# Mutating a minibinder against a Clostridium DUF6171 family protein

The starting design is a 94-residue minibinder that rests its second and third helices against a DUF6171 family protein from Clostridium. All structures and binding outcomes described here are computed predictions, not measurements.

Target sequence, possibly one domain of the protein: MDSSCKRCLIQDSINNKYYKTVLEYINSLDASIKTDDTTYKLRLSLCKECDFLINGICNQCGCFVEIRACKKDNYCPNINSKW

Starting design: SKKEKKEELKKIIDEYLENVKKLKKTKDKKERAKYRKKLRKIRFRIQQYIIKYLPDDEDLRKKLVRLMGSKGFTPDGSDEEKEETAIQIKKLLN

Predicted starting complex, target first:
């Protein structure tokens, strides 16, 4: 493995092909299950400060944080929850 | 090769499925937490492997992202949802 991006969202990683696919998936989700933009941005900023975030995926849940953080009923699964 | 990467990933998914089967048979709360922790680590390995090594086929990427973002591939999935989602990911690699 010659590249891993710590504290990077998928949009920040070298694998740009998955960013567009993740964004398209998020945009396809029903608006009623998504949180507001302010909360979403806050959740993402907190994930970027976490050592478990690698290549856009949280080591604690194994999930793209952009997908998990956009759903209003989701939570940070870290023992020391960030949000 | 692409074929080799798919076969390597299938082996990781099989490790995941074996541990889901053990979780399904386990009733003790502390032992179930131990399996859930192991599954969390294997899910991370699967997703990192997919992002780093799997093909740039747009159709496959869309299907994988949908499955990896689903409840069954998160801590919140039931034992059955965890198993079914992993089986579906494996089928995409055939």
């Amino acid at each position: 493995m010659d590249s891993s991006c710590k504290r990077c969202l998928i949009q920040d990683s070298i694998n740009n092909k998955y960013y567009k696919t993740v964004l398209e998936y998020i945009n396809s989700l029903d608006a009623s299950i998504k949180t507001d933009d302010t909360t979403y941005k806050l959740r993402l900023s907190l994930c970027k400060e976490c050592d478990f975030l690698i290549n856009g995926i949280c080591n604690q849940c194994g999930c793209f944080v952009e997908i998990r953080a956009c759903k209003k009923d989701n939570y940070c699964p870290n023992i020391n929850s960030k949000w | 090769s692409k074929k080799e990467k798919k076969e390597e990933l299938k082996k990781i998914i099989d490790e995941y499925l074996e541990n889901v089967k053990k979780l399904k048979k386990t009733k003790d709360k502390k032992e179930r937490a131990k399996y859930r922790k192991k599954l969390r680590k294997i899910r991370f390995r699967i997703q990192q492997y997919i992002i780093k090594y799997l093909p740039d086929d747009e159709d496959l990427r869309k299907k994988l992202v949908r499955l990896m973002g689903s409840k069954g591939f998160t801590p919140d999935g039931s034992d059955e949802e965890k198993e079914e989602t992993a089986i579906q990911i494996k089928k995409l690699l055939n």

Binder helix 2 lies along the target loop running from I54 to F64, meeting both hydrophobic side chains and exposed backbone. Binder helix 3 faces a target helix, with binder V65 nestled among target Y18, T21, V22 and Y25. In a later loop, binder D76 pairs with target R68.

Each mutant is made from the running best and compared with it. Mutations always refer to the binder.

## L64→N

Binder L64, in helix 3, only grazes target Y18. The mutation is computed to be neutral, so the starting design remains the running best. Asparagine hydrogen-bonds to that tyrosine, but the bond may only repay the cost of taking a polar amide out of water.

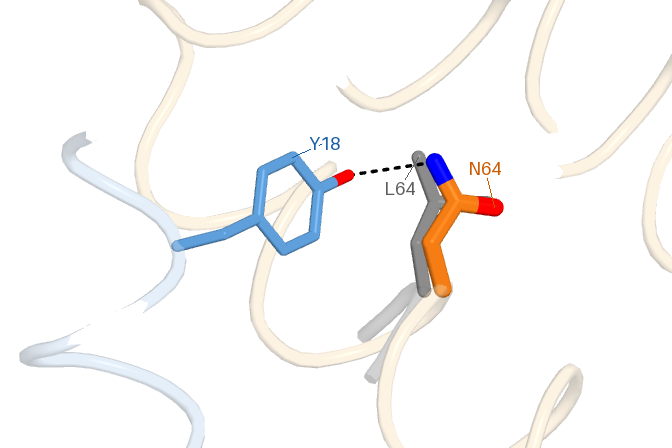
L64→N, with the old side chain in gray, the new one in orange and target Y18 in blue. The close-ups each come from a single predicted structure, whose polar contacts are dashed; a bond that most other predictions lack is treated as absent in the text.

## F44→L

Binder F44, in helix 2, lies against target I54, I57, C58 and N59. Leucine is computed to be unfavorable and is dropped. It reaches only target I57 and N59, while binder Q48 and K52 lose their hydrogen bonds to the target. In this design, the larger ring may help seat the neighboring stretch of helix.

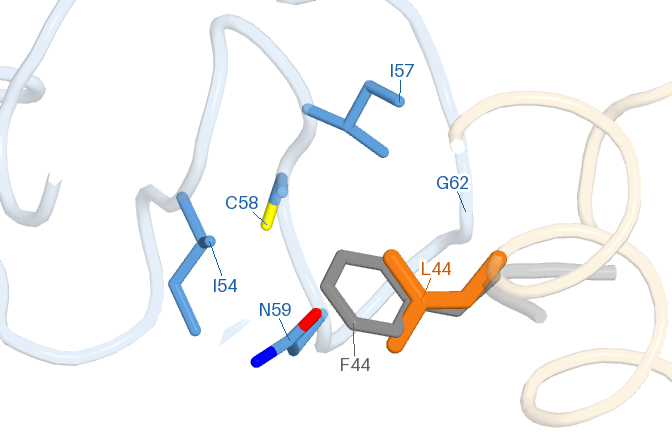
F44→L beside target I54, I57, C58 and N59.

## I51→M

In helix 2, binder I51 touches target F64. Methionine makes no appreciable computed difference and is not kept. It extends to target Y18, N55 and I57 as well, though binder K52 loses its bond to target S4. The cost of ordering a flexible side chain may offset the wider contact.

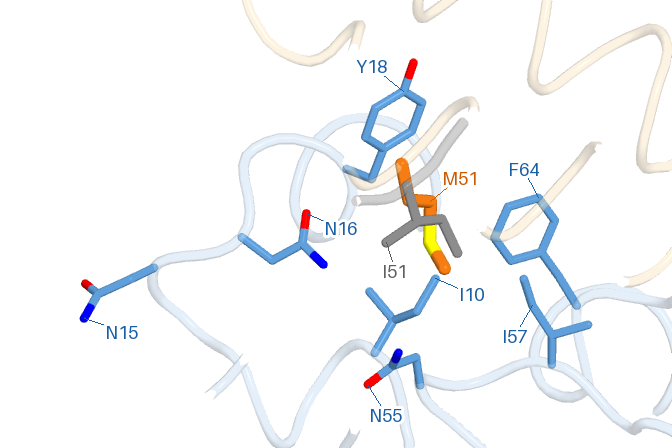
I51→M among target residues including Y18, N55, I57 and F64.

## Q47→N

Binder Q47, in helix 2, rests on target I57 and hydrogen-bonds to the backbone of target G62. Shortening it is computed to be favorable, and this mutant becomes the running best.

Asparagine keeps both interactions and adds contact with target F64. Binder R43 and F44 now meet target G62, and binder Q48 meets target I57. The same amide on a shorter stem probably draws the helix closer to the loop, outweighing the lost links from binder K52 and D56 to target S4 and K17.

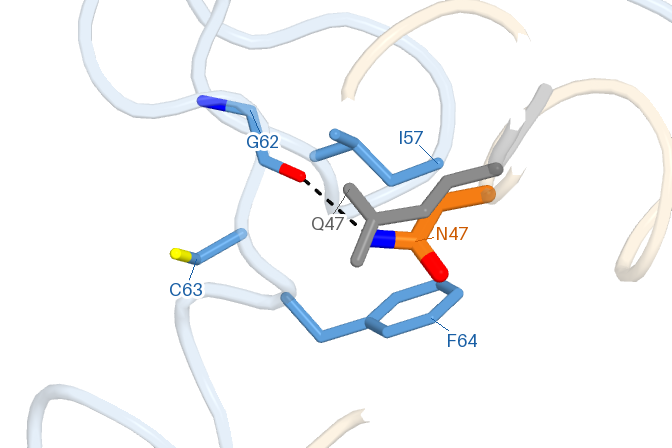
Q47→N with target I57, G62, C63 and F64.

## R66→F

Binder R66, in helix 3, leans on target Y25. The computed effect is neutral, and arginine stays. Phenylalanine meets the same tyrosine, which also gains a hydrogen bond to the backbone of binder G69. An aromatic ring apparently offers little beyond arginine's own flat surface.

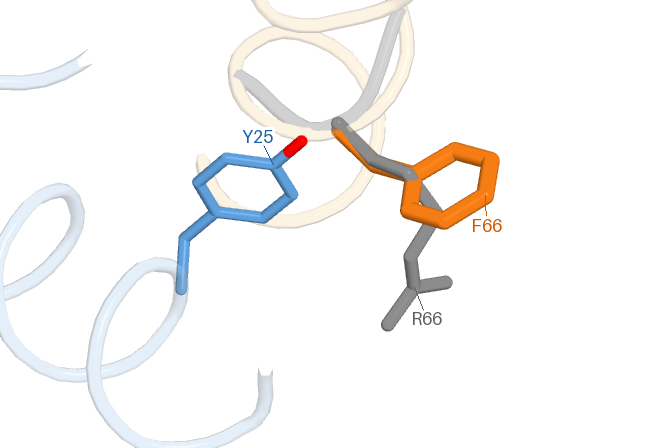
R66→F next to target Y25.

## D76→E

Binder D76 forms a salt bridge with target R68, and both touches and hydrogen-bonds to target Y75. Glutamate is computed to be about equivalent and is not adopted. It reproduces all these interactions, suggesting that the binder loop can accommodate a longer acid.

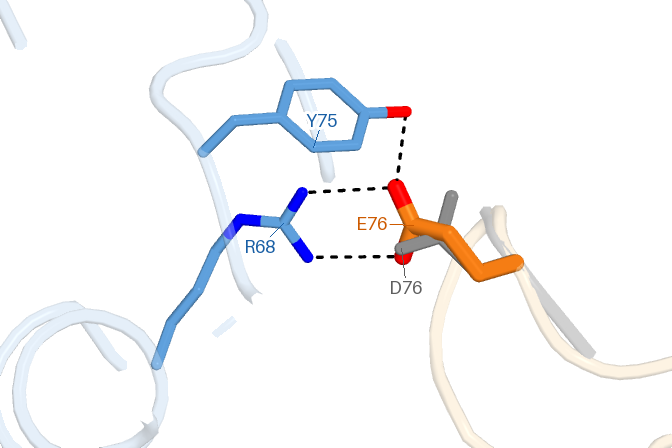
D76→E with target R68 and Y75.

## L54→M

Binder L54, in the loop between helices 2 and 3, contacts target K17 and Y18. The prediction hardly moves, so leucine remains. Methionine keeps only the tyrosine contact, and the backbone of binder I51 loses a hydrogen bond to target N15. Neither loss seems to matter much here.

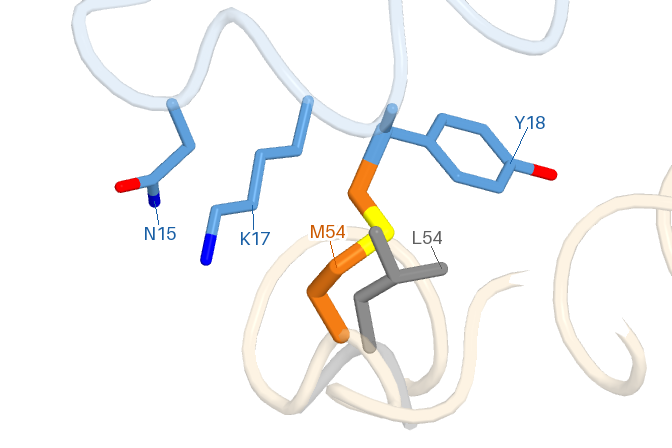
L54→M near target N15, K17 and Y18.

## F44→L in the Q47→N background

Binder F44 now touches target G62 as well as I54, I57, C58 and N59. This time leucine is computed to be neutral, and phenylalanine is retained. Leucine contacts target I57 and G62, and binder Q48 again loses its hydrogen bonds. Binder N47 may seat the helix well enough to make the ring less important: a mutation's effect can depend on its neighbors.

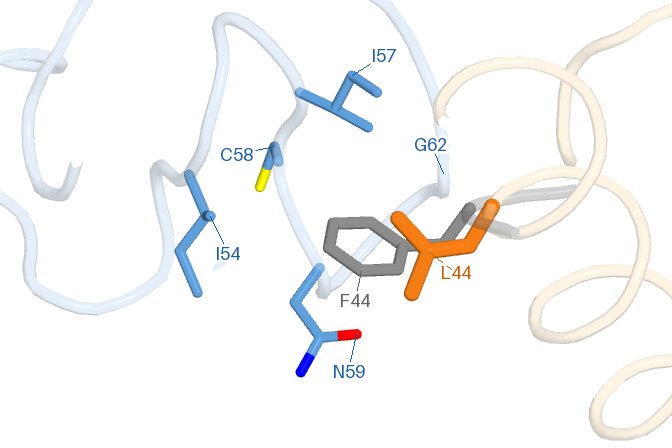
F44→L with target I54, I57, C58, N59 and G62.

## R61→K

From helix 3, binder R61 touches target K17 and T21, hydrogen-bonding to the latter. Lysine comes out level in the prediction and is set aside. It bonds to the backbone of target K17 and rests against target Y18, perhaps exchanging one modest set of interactions for another.

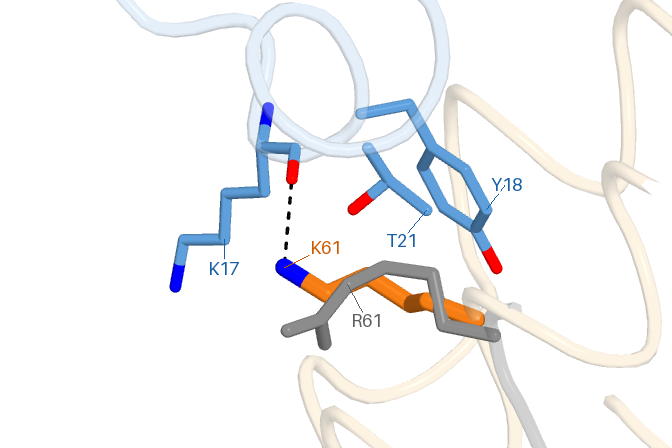
R61→K beside target K17, Y18 and T21.

## D56→T

Binder loop residue D56 now only brushes target K17. Its replacement is computed to be neutral and is not carried forward. Threonine finds no lasting partner on the target. With the salt bridge already gone, removing the charge probably costs little.

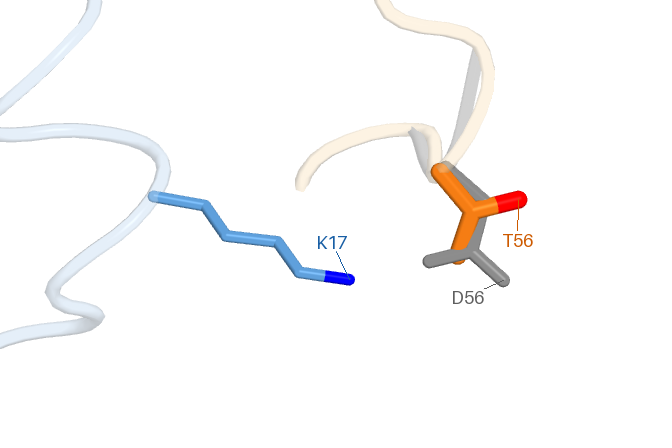
D56→T near target K17.

## K62→L

Binder K62, in helix 3, sits against target T21. The mutant is computed to be on a par with the running best, which stands. Leucine spreads across target T21, E24 and Y25. The contacts do not explain why this broader coverage brings no gain.

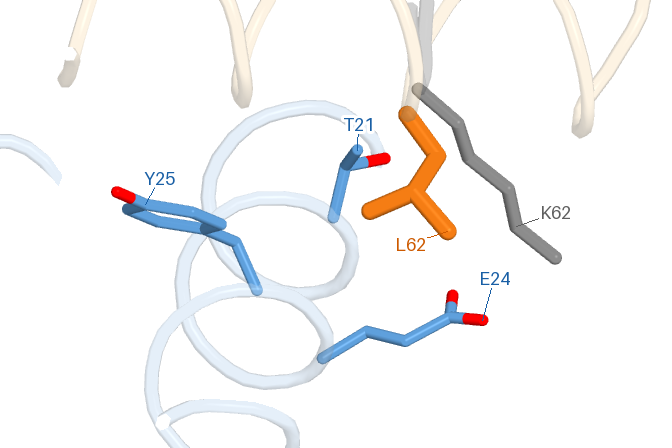
K62→L with target T21, E24 and Y25.

## R61→Q

Binder R61 still contacts target K17 and hydrogen-bonds to target T21. Glutamine leaves the computed outcome essentially unchanged, so arginine stays. The amide preserves the hydrogen bond but gives up the packing. Together with the lysine mutant, this suggests that neither the charge nor the exact contacts are critical.

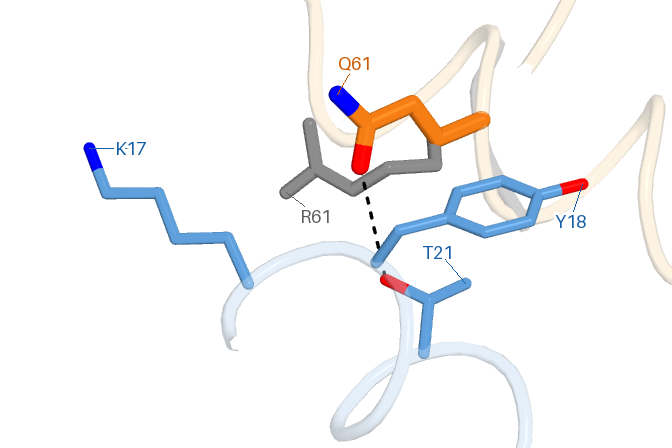
R61→Q alongside target K17, Y18 and T21.

## Q48→N

Binder Q48, in helix 2, hydrogen-bonds to target N55 and the backbone of target I54, and lies against target N55 and I57. Asparagine is computed to be favorable. The running best now carries Q47→N/Q48→N.

The shorter residue keeps the bond to target N55 and the contact with target I57, but releases the backbone bond. Elsewhere, binder I51 gains packing against target N15, and the backbone of binder G69 bonds to target Y25, while binder F44 loses touch with target C58 and G62. A compact amide may let the whole binder settle more comfortably, although the contacts alone do not establish this.

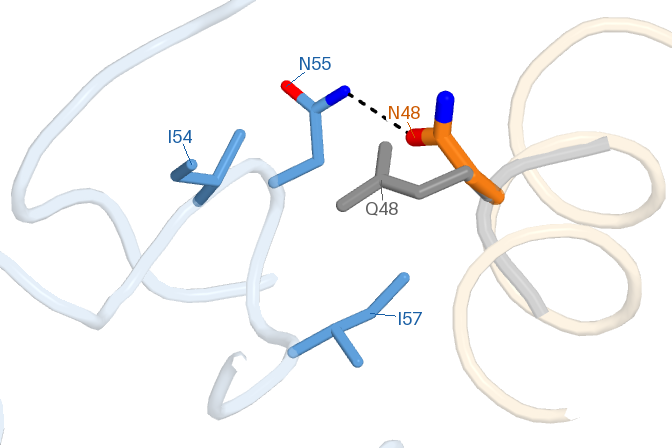
Q48→N with target I54, N55 and I57.

## T74→Q

Binder T74 rests on target C63 from the loop after helix 3. This mutation is computed to be unfavorable, and threonine is kept. Glutamine preserves the contact and even adds a hydrogen bond to target R68, so the contacts do not account for the result. Possibly the small, branched threonine supports the loop's shape better.

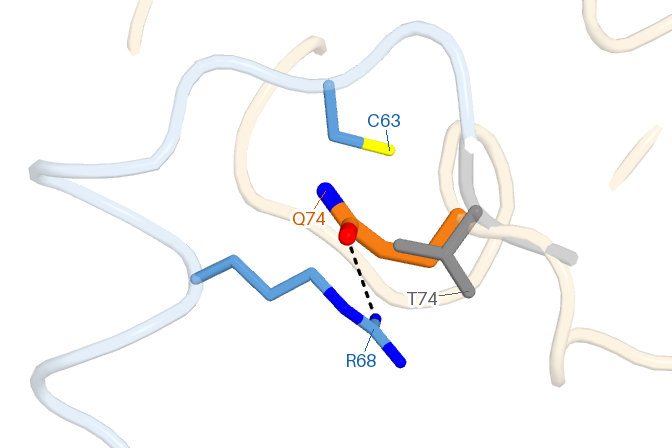
T74→Q beside target C63 and R68.

## D76→E in the Q47→N/Q48→N background

Binder D76 still engages target R68 and Y75. Once more the computed result is neutral, and aspartate stays. Glutamate maintains the salt bridge, hydrogen bond and packing, so either acid appears able to reach these partners.

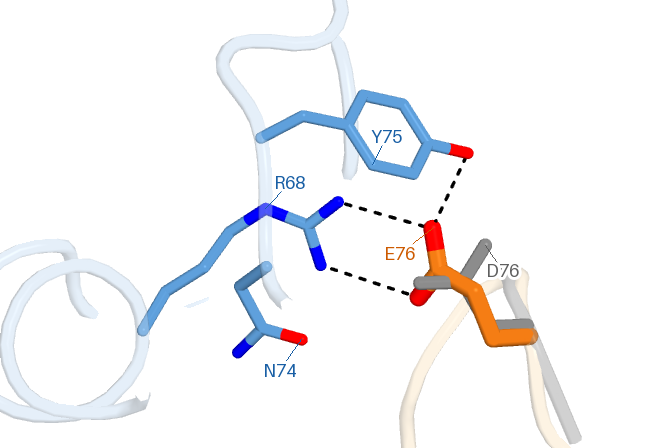
D76→E among target R68, N74 and Y75.

## R66→K

Binder R66 continues to lie against target Y25. Lysine is computed to be neither favorable nor unfavorable and is not retained. It holds the tyrosine contact, while binder K62 loses a salt bridge to target E24. Arginine, phenylalanine and lysine all seem to supply enough surface here.

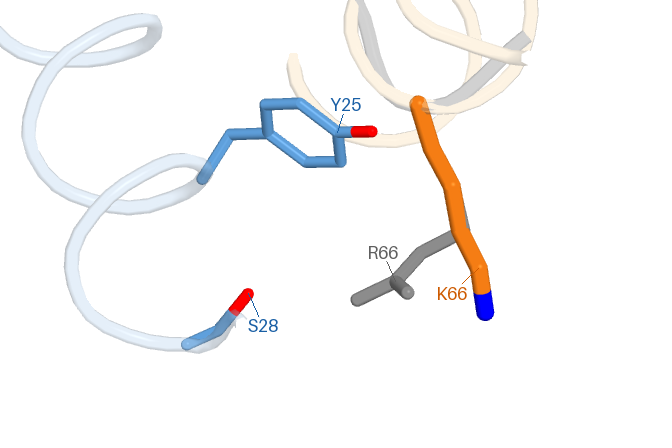
R66→K near target Y25 and S28.

## D56→Y

In the running best, binder D56 has no persistent contact with the target. Tyrosine brings no real computed change and is passed over. Even this large ring finds no stable partner, suggesting that the position now lies outside the working interface.

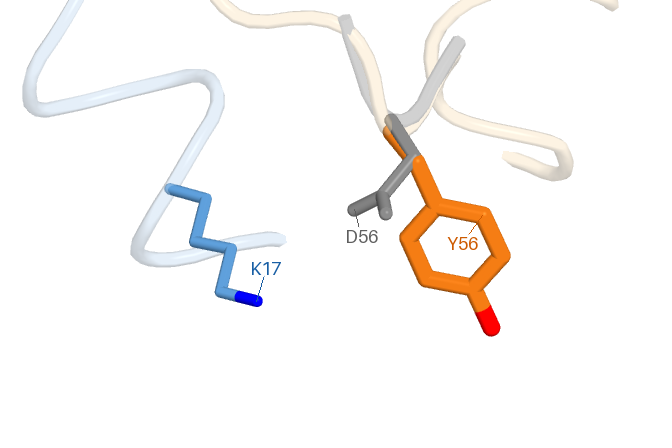
D56→Y shown with target K17.

## L54→I

Binder L54 lies against target K17 and Y18. Its isomer is computed to be neutral, leaving the running best as it is. Like methionine, isoleucine retains only the tyrosine contact, which again implies that touching target K17 adds little.

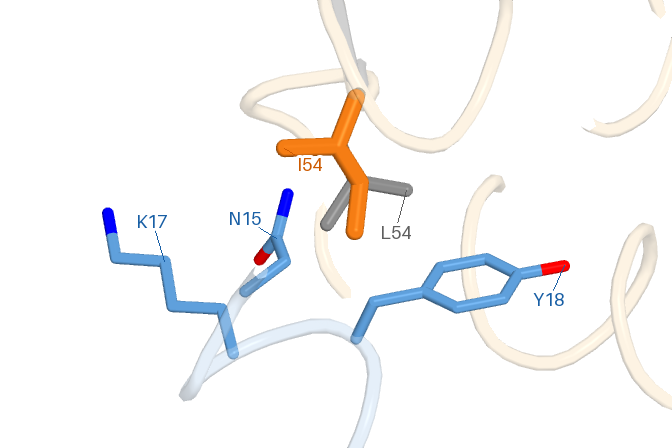
L54→I beside target N15, K17 and Y18.

## R43→E

Binder R43, in helix 2, hydrogen-bonds to the backbone of target C61 and touches target G62. Reversing its charge is computed to be unfavorable, so arginine remains. Glutamate scarcely reaches either residue, and binder I51 loses interactions with target I10, I14 and N15. A likely reason is that arginine can donate a hydrogen bond to a backbone carbonyl, whereas the shorter, negatively charged glutamate cannot.

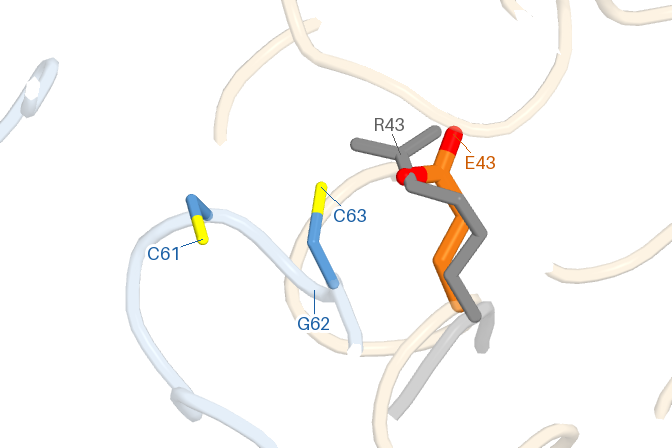
R43→E with target C61, G62 and C63.

## The final design: Q47→N/Q48→N

The overall best carries Q47→N/Q48→N. Although each mutation removes just one methylene group, the design is computed to be far more favorable than the start, and its interface is predicted with confidence.

Final sequence: SKKEKKEELKKIIDEYLENVKKLKKTKDKKERAKYRKKLRKIRFRINNYIIKYLPDDEDLRKKLVRLMGSKGFTPDGSDEEKEETAIQIKKLLN

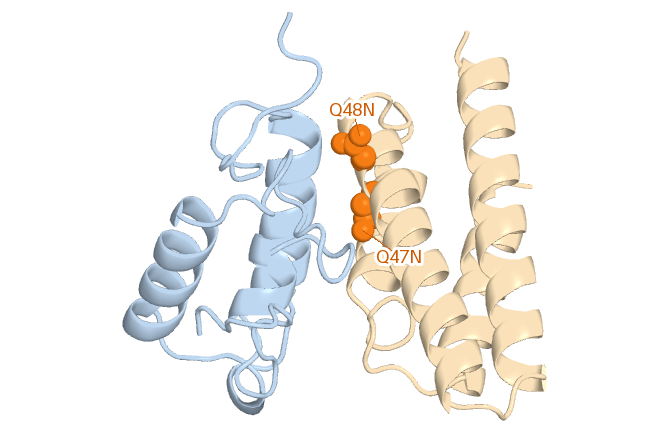
The final complex, with the target in pale blue, the binder in pale orange and the side chains of Q47→N/Q48→N as orange spheres.

## What this target wants from a binder

The predictions favor a close fit between binder helix 2 and the target loop from I54 to F64. Asparagine is preferred to glutamine at binder positions 47 and 48, where it hydrogen-bonds to the target G62 backbone and target N55, respectively, with both residues touching target I57. Binder position 43 appears to want a long hydrogen-bond donor such as arginine. Phenylalanine is the safer choice at binder position 44, since leucine is tolerated only with binder N47 in place.

In the later binder loop, the predictions favor threonine over glutamine at position 74 and accept either acid at 76, facing target R68 and Y75. Binder I51 and V65 supply broad hydrophobic contact around target Y18, though V65 is never mutated and its importance is inferred from the structure. Binder positions 54, 56, 61, 62, 64 and 66 tolerate the replacements tried without benefiting from them.

The changes to avoid, by these predictions, are glutamate at binder position 43 and glutamine at 74. An added contact or hydrogen bond is not in itself a sign of better predicted binding. The computed gains come from keeping the amides that face the target loop and shortening the side chains that carry them.